# Designing a minibinder against a DNA repair protein

Target, a DNA repair protein or one domain of it: MKFNDFLKQHSLREKEILIEGIDEKFTIRQLSMLEQLEIMEKNGIEIQENKDDKISIDFIKKNSNFRKEIILKCLVAPKIDEKTFDNLNQEGLNIIAKVADEILKFTNEVPKQESKGD

Starting binder: SDVQDLMEGGDFSFNPREAINSLKTILHVVTFAFRQYKKNKKLLKTIKKAAKKVRKFLKKAYKKIKDKKDRKELKELIKDAEKLIKSIEAAQ

A model of the two together, with the target as the first chain:
């Protein structure tokens, strides 16, 4: 296997997606493991046992900020900067949430294994 | 009052789409944690508890949200959360 083929196989991937109601294609990329952990820490997203039994405004705010960071980093085309993101109305935010969901699904895809034991 | 009603039941009645989006985001985060730590028996207990909490909130949202399209999406997310929980249990 050539080294460039190895790098492609083990690099973050991009793909084009379509979102219902939008005629243009979006190009998204996967999050790296480090990026996901850093964004989780920055926004207070934790995988732990806690005592809260309700969805709060704080929970929604933390998750919205997490999705914002994902969009700023992983939406490749059309590229959206923070100023453009912050000016979106609710309908725009709903479309962007669908894009963020696709980025997260893409990040969580497991590559097909080609050889066993290795 | 409207503010009090919003706080008592969670935020489903004020902005149900954002509540659903938040639950979807957390489900993906818990899925990521499972994939990264599936060989760590101690962390699997915590991850399983987080997955079960997400399922609980998805079911609570399903009871409160009236929009048919949103309810269909919530049903699918509940199935996804149940599959995740079963996968975690199999790795324990």
């Amino acid at each position: 296997m050539k080294f460039n083929d190895f790098l492609k196989q083990h690099s973050l991937r991009e793909k084009e997606i379509l979102i219902e109601g939008i005629d243009e294609k979006f190009t998204i990329r996967q999050l790296s493991m480090l990026e996901q952990l850093e964004i989780m820490e920055k926004n207070g997203i934790e995988i732990q046992e806690n005592k809260d039994d309700k969805i709060s405004i704080d929970f929604i705010k933390k998750n919205s900020n997490f999705r914002k960071e994902i969009i700023l980093k992983c939406l490749v085309a059309p590229k959206i900067d923070e100023k453009t993101f912050d000016n979106l109305n609710q309908e725009g935010l709903n479309i962007i949430a669908k894009v963020a969901d696709e980025i997260l699904k893409f990040t969580n895809e497991v590559p097909k294994q080609e050889s066993k034991g290795d | 009052s409207d503010v009090q009603d919003l706080m008592e039941g969670g935020d489903f009645s004020f902005n149900p789409r954002e509540a659903i989006n938040s639950l979807k985001t957390i489900l993906h985060v818990v899925t990521f944690a499972f994939r990264q730590y599936k060989k760590n028996k101690k962390l699997l207990k915590t991850i399983k508890k987080a997955a079960k909490k997400v399922r609980k909130f998805l079911k609570k949202a399903y009871k409160k949200i009236k929009d048919k399209k949103d309810r269909k999406e919530l049903k699918e997310l509940i199935k996804d959360a149940e599959k995740l929980i079963k996968s975690i249990e199999a790795a324990q």

All structures and outcomes here come from computational predictions evaluated at the binding interface, not from measurements.

## Round 1: A19→I/V29→I/F57→L

The binder changes A19→I/V29→I/F57→L scored above the starting design and were carried forward. In the first helix, A19 had only grazed target I60, whereas I19 packed against target I55. I29 kept valine's partners, target M40, I45, I47 and F66. In the second helix, L57 retained contact with target D53 but lost the phenylalanine's contacts with K54 and I55. The larger aliphatic side chains at 19 and 29 may have filled hydrophobic space better, though no change was tested alone.

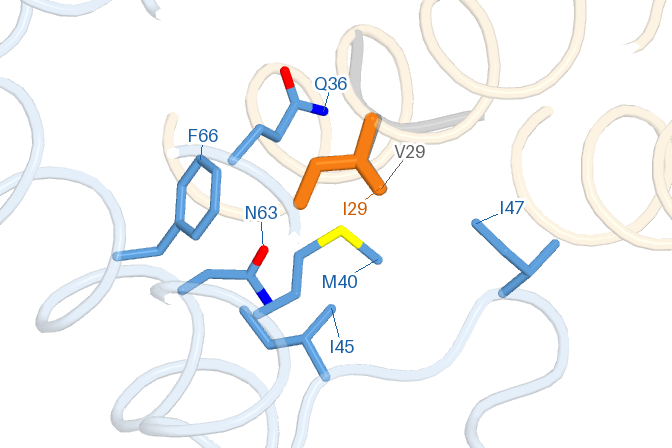
V29→I near target M40, I45, I47 and F66, with the old side chain in gray, the new one in orange and target residues in blue. Dashes in these pictures mark polar contacts in a single prediction; a bond that most other predictions lack is treated as absent in the text.

## Round 2: E8→L

E8→L ranked about level with the best design so far and was not kept. Neither side chain at this binder loop position made steady contact with the target, so the added hydrophobic surface apparently had nothing to bury against.

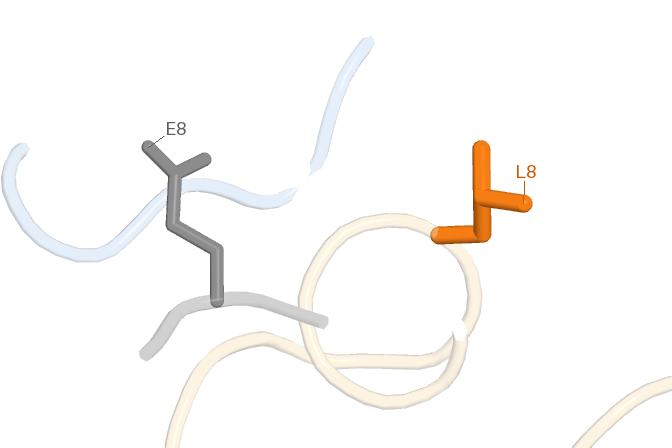
E8→L, with the old binder laid onto the new pose and no target residue close enough to draw.

## Round 3: S22→R

S22→R was predicted to diminish binding sharply and was discarded. Serine in the binder's first helix had nestled against target F59 and N63; with arginine, no reliable complex was modelled. A long, charged side chain probably could not fit where such a small one had sat.

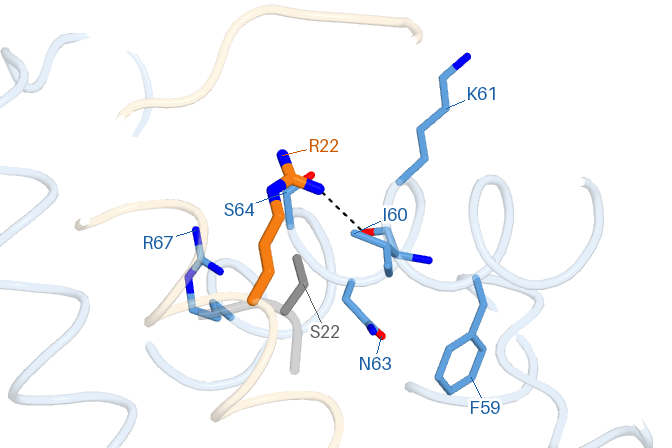
S22→R among target F59, I60, N63, S64 and R67.

## Round 4: E8→S/S22→V/L23→A/F32→L

E8→S/S22→V/L23→A/F32→L greatly underperformed the best design so far in silico and was dropped. The binder's placement became uncertain, leaving only the old contacts to interpret. E8 had no steady partner, but S22 had lain against target F59 and N63, L23 against I55 and F59, and F32 against M33 and Q36. Branched valine may have crowded the site at 22, while the smaller residues at 23 and 32 may have left gaps.

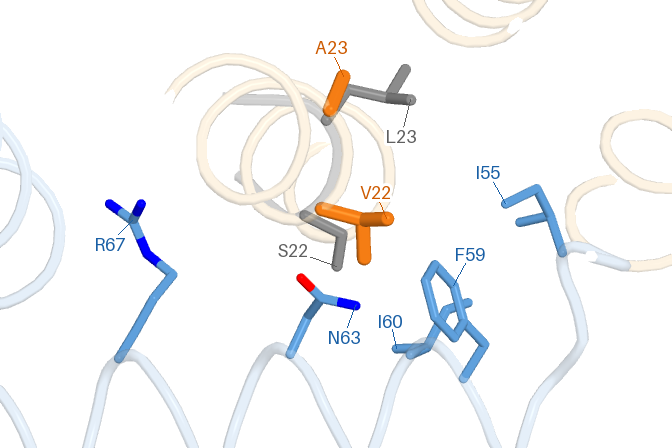
S22→V and L23→A near target I55, F59, I60 and N63.

## Round 5: R17→S/H28→K/T31→N/F32→H

R17→S/H28→K/T31→N/F32→H, all in the binder's first helix, was far inferior by the score and was rejected. No dependable binding arrangement emerged. R17 had only brushed target N94, but H28 had hydrogen-bonded to target D101 and packed against L104 and K105, T31 had rested on target N108, and F32 on target M33 and Q36. Replacing a compact ring with flexible lysine, and a hydrophobic ring with a polar one, could each have disrupted this packing.

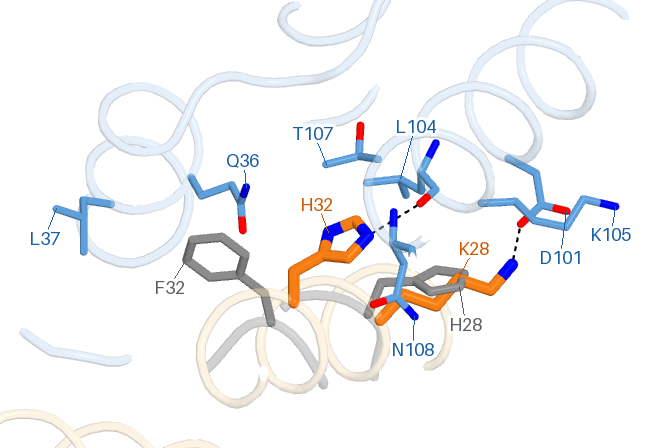
F32→H and H28→K near target Q36, L37, D101, L104 and N108.

## Round 6: Q4→H/F12→Y/K24→T/K60→N

Q4→H/F12→Y/K24→T/K60→N scored much like the best design so far, which stayed in place. The binder's loop residues H4 and Y12 only skimmed target I57 and I55, respectively. T24 still touched target D101 but lacked lysine's salt bridge, and N60 lost the hydrogen bond to the backbone of target D53. New contacts elsewhere, including a hydrogen bond from binder E18 to target Q90, may have compensated, or the lost bonds may have mattered little in this design.

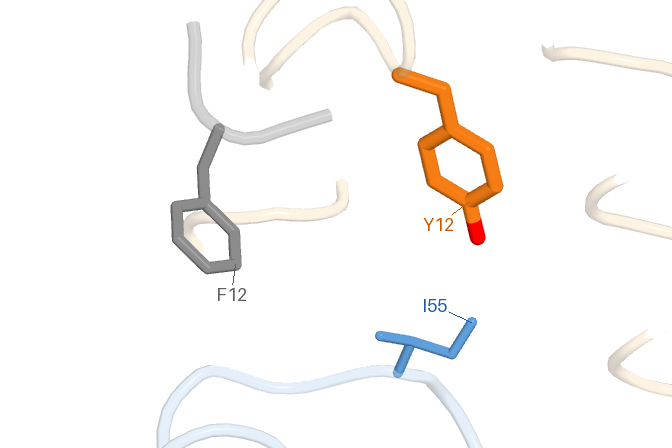
F12→Y beside target I55, with the old binder laid onto the new pose.

## Round 7: E18→F/A33→W/K49→F

E18→F/A33→W/K49→F ranked lower than the best design so far and was set aside. Binder F18 gave up glutamate's salt bridge to target R67, and neither it nor F49 found a steady partner. W33 packed against target E46 and I47, where alanine had hardly reached I47. Meanwhile, binder H28 exchanged its hydrogen bond to target D101 for one to N108. Added aromatic bulk brought no net benefit, although the cause of the decline could not be isolated.

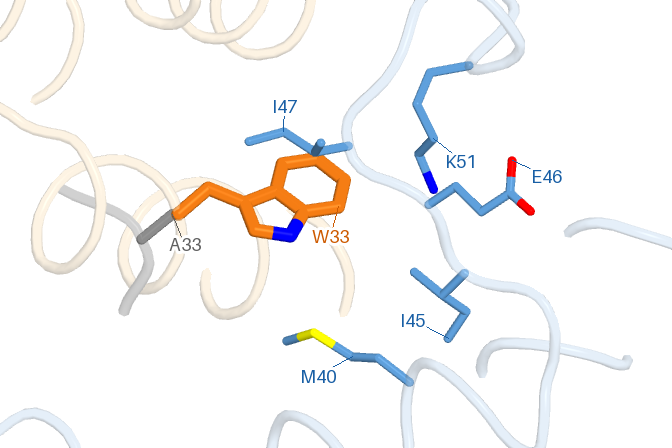
A33→W near target M40, I45, E46 and I47.

## Round 8: F12→M/K24→S/F32→Y/A50→L

F12→M/K24→S/F32→Y/A50→L scored far below the best design so far and was abandoned, with no well-defined complex predicted. Round 6 had tolerated other substitutions at binder positions 12 and 24, which directed suspicion toward the remaining changes. Tyrosine added a hydroxyl to the ring that had met target M33 and Q36, and leucine added bulk where A50 already touched target I47. Either might have crowded the interface.

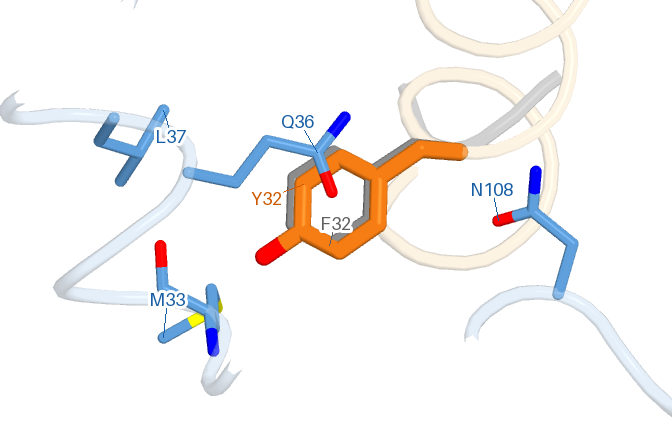
F32→Y near target M33, Q36, L37 and N108.

## Round 9: Q4→L/I19→V/S22→A/I29→Q

Q4→L/I19→V/S22→A/I29→Q was predicted to diminish binding greatly and was not adopted. The binder no longer settled into a trustworthy position. Q4 had lacked a steady partner, while V19 shortened a side chain resting on target I55, and A22 removed a hydroxyl beside target F59 and N63. The most drastic chemical change at the interface was Q29, a polar amide in place of the isoleucine among target M40, I45, I47 and F66.

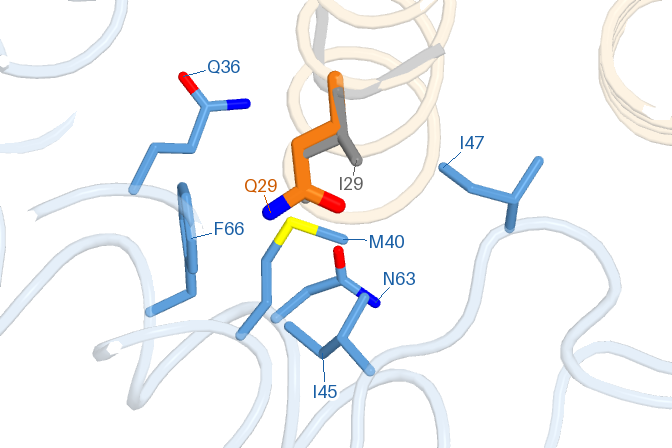
I29→Q near target M40, I45, I47 and F66, with the variant laid onto the earlier design's pose.

## Round 10: K49→N

K49→N was neither superior nor inferior by the score and was not retained. In the binder's second helix, asparagine touched target E49, where lysine had made no steady contact in the best design so far. Binder L57 also gained contact with target I55. These additions apparently contributed little.

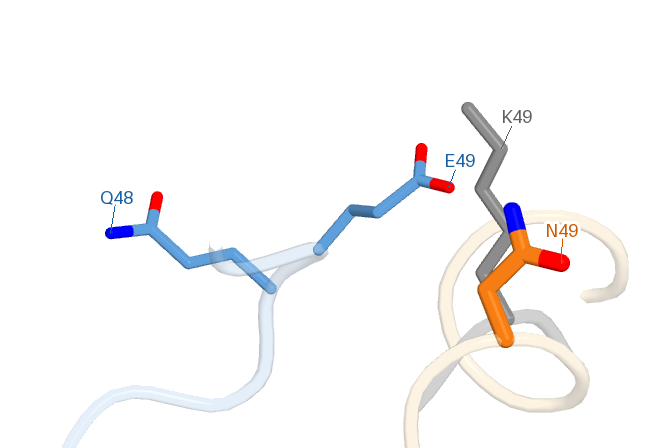
K49→N beside target Q48 and E49.

## Round 11: R17→M/E18→K/F32→V/Q36→M

R17→M/E18→K/F32→V/Q36→M ranked far lower than the best design so far, gave no credible complex and was discarded. Binder R17 had been marginal, but K18 put a positive charge where glutamate had paired with target R67, inviting repulsion. Binder F32 and Q36 had both leaned on target M33, and valine probably could not match the ring's reach. The separate effects remained unresolved.

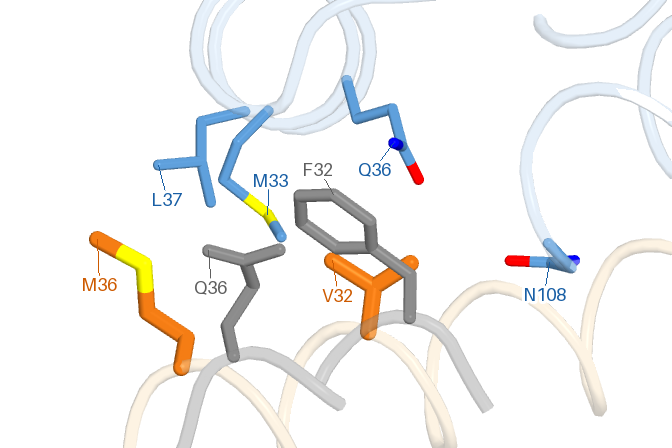
F32→V and Q36→M near target M33, Q36, L37 and N108.

## Round 12: I29→Q

I29→Q alone severely underperformed the best design so far in silico and was rejected. As in round 9, the binder's placement was unreliable, so this change could have sufficed for that earlier decline. Burying an amide costs its hydrogen bonds to water, and the nonpolar side chains of target M40, I45, I47 and F66 probably offered little in return.

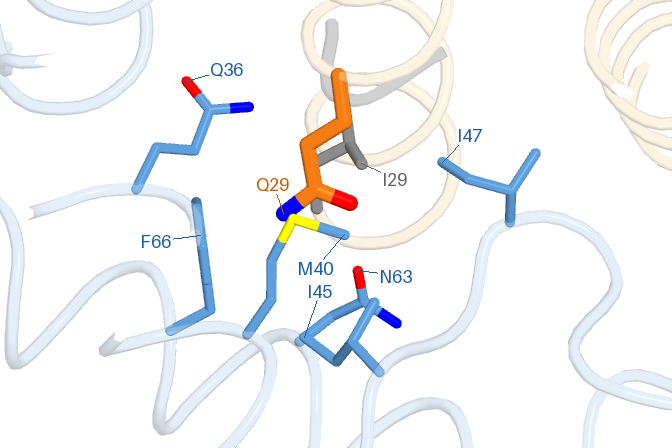
I29→Q among target M40, I45, I47 and F66, with the variant laid onto the earlier design's pose.

## Round 13: F12→H/E18→Q/I47→Q/K53→D

F12→H/E18→Q/I47→Q/K53→D outperformed the best design so far in silico and replaced it. The new side chains explained little: binder H12, Q18 and Q47 had no steady partners, and binder D53 only grazed target N50, where lysine had packed against target D53. The salt bridge to target R67 and the hydrogen bond from binder H28 to target D101 both vanished, so neither appeared essential.

The gains came in the binder's N-terminal loop. L6 and E8 formed backbone-to-backbone hydrogen bonds with target I55, and D11 packed against target I57. This strand-like pairing may have driven the improvement, but no single change could be credited with it.

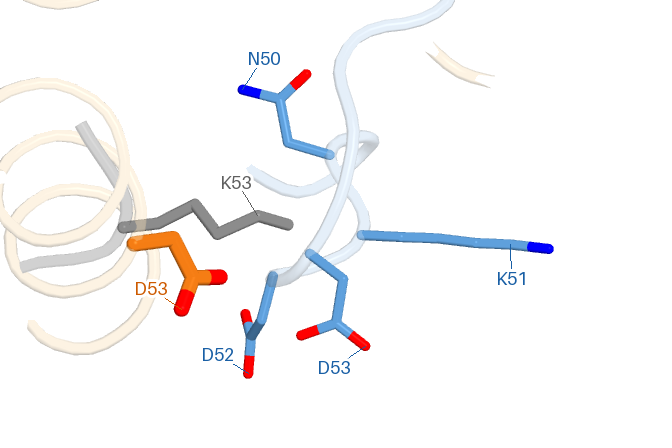
K53→D near target N50, K51, D52 and D53.

## Round 14: K60→Y

K60→Y scored far below the new best design so far and was dropped. In the binder's second helix, lysine had formed a salt bridge with target D53 and a hydrogen bond to its backbone; uncharged tyrosine scarcely reached it. The binder loop also lost its pairing with target I55. Since asparagine had been tolerated here in round 6, before that pairing existed, lysine may have mattered mainly in supporting the new arrangement, or tyrosine's bulk may have disturbed it.

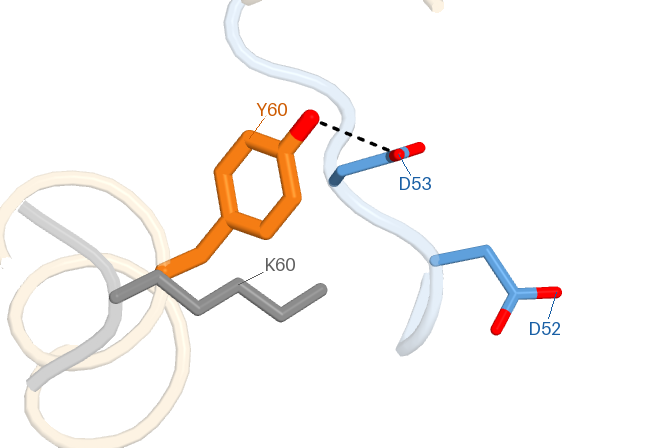
K60→Y beside target D52 and D53.

## Round 15: E8→R/S22→P/F32→W/E73→S

E8→R/S22→P/F32→W/E73→S was far inferior by the score and was not kept. Binder R8 lost glutamate's contacts with target I55 and S56, and the neighboring L6 lost its backbone bond too. P22 kept serine's partners, target F59, I60 and N63, but proline can distort a helix. W32 added target L37 to the ring's contacts, while binder H28 lost target F66. S73, in the third helix, removed a like-charge approach to target D101. Any local gains were outweighed, plausibly by the displaced loop or a strained helix.

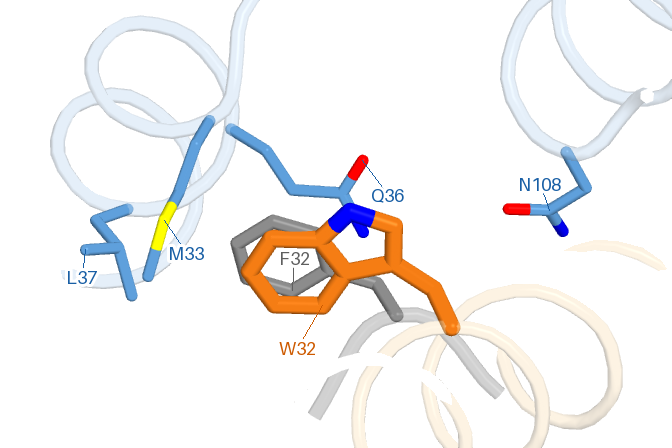
F32→W near target M33, Q36, L37 and N108.

## Round 16: M7→L/L23→I/F32→Q

M7→L/L23→I/F32→Q was predicted to diminish binding substantially and was set aside. Binder M7 had packed against target I55 and I60, whereas L7 only brushed K54 and I55, and the loop's backbone pairing disappeared. I23 kept contact with target F59 and added I55. Q32 left target M33 and Q36 to hydrogen-bond with N108. That polar bond probably could not repay the loss of hydrophobic packing and loop pairing.

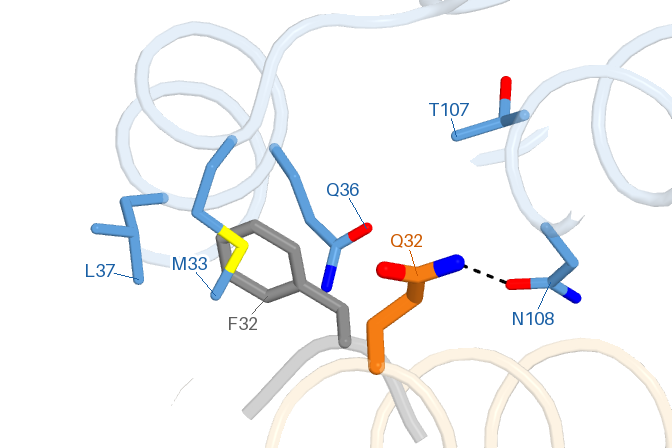
F32→Q near target M33, Q36, T107 and N108.

## Round 17: D11→R

D11→R was predicted to boost binding over the best design so far and was kept. Aspartate in the binder's loop had touched target I57, yet arginine made no steady contact. Elsewhere, binder I29 gained packing against target Q36, and F32 against target L31. The benefit may have been an indirect adjustment of the fit, as the contacts at position 11 did not explain it.

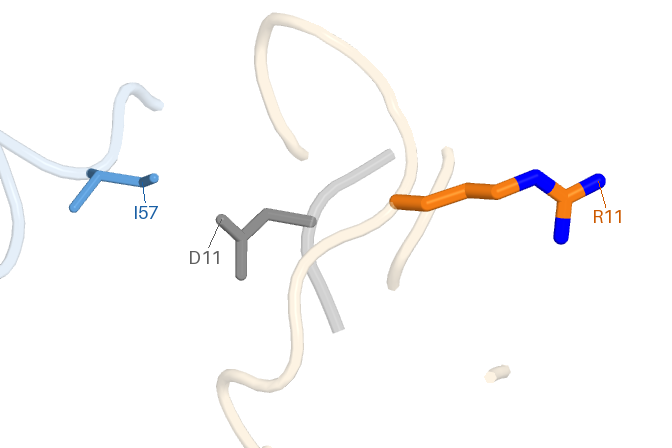
D11→R beside target I57.

## The final design

The design from round 17 was the overall best. It combined the changes from rounds 1, 13 and 17, ranked far higher than the start, and had a confidently predicted interface.

Final binder: SDVQDLMEGGRHSFNPRQIINSLKTILHIVTFAFRQYKKNKKLLKTQKKAAKDVRKLLKKAYKKIKDKKDRKELKELIKDAEKLIKSIEAAQ

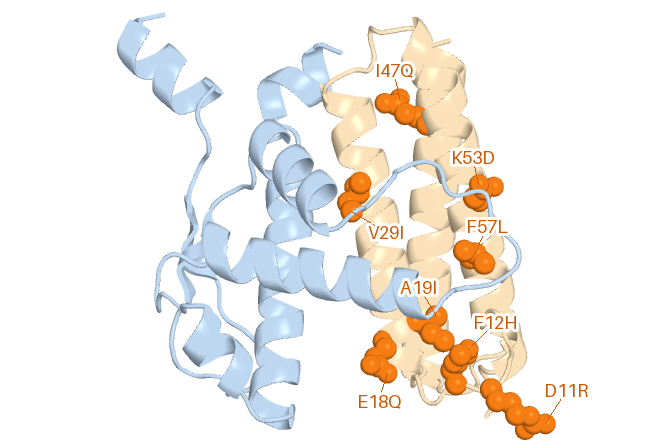
The whole final complex, with the target in pale blue, the binder in pale orange and side chains that differ from the start as orange spheres.

## What this target wants from a binder

The predictions favor a binder helix with closely fitted side chains. Position 29 needs a hydrophobic residue such as isoleucine against target M40 and F66, and position 22 appears to need a small one such as serine beside target F59, I60 and N63. Phenylalanine is favored at 32, against the target's L31–Q36 stretch: every variant replacing it scored far lower, though each carried other changes. Binder L23 and I26 add packing on target F59, T25 hydrogen-bonds to target R67, and H28 fits against target F66, L104 and T107.

The predictions also favor pairing the backbone of binder L6 and E8 with target I55, alongside hydrophobic packing from binder M7 and F14 on target I57 and I60. Once that pairing was present, lysine was preferred over tyrosine at binder position 60, facing target D53, and arginine over aspartate at 11.

The changes to avoid, by these predictions, are a polar amide at 29, a large charged residue at 22, and anything that displaces the paired loop. Extra contacts at position 49 offered little, and the salt bridge from position 18 was dispensable in the better-scoring designs.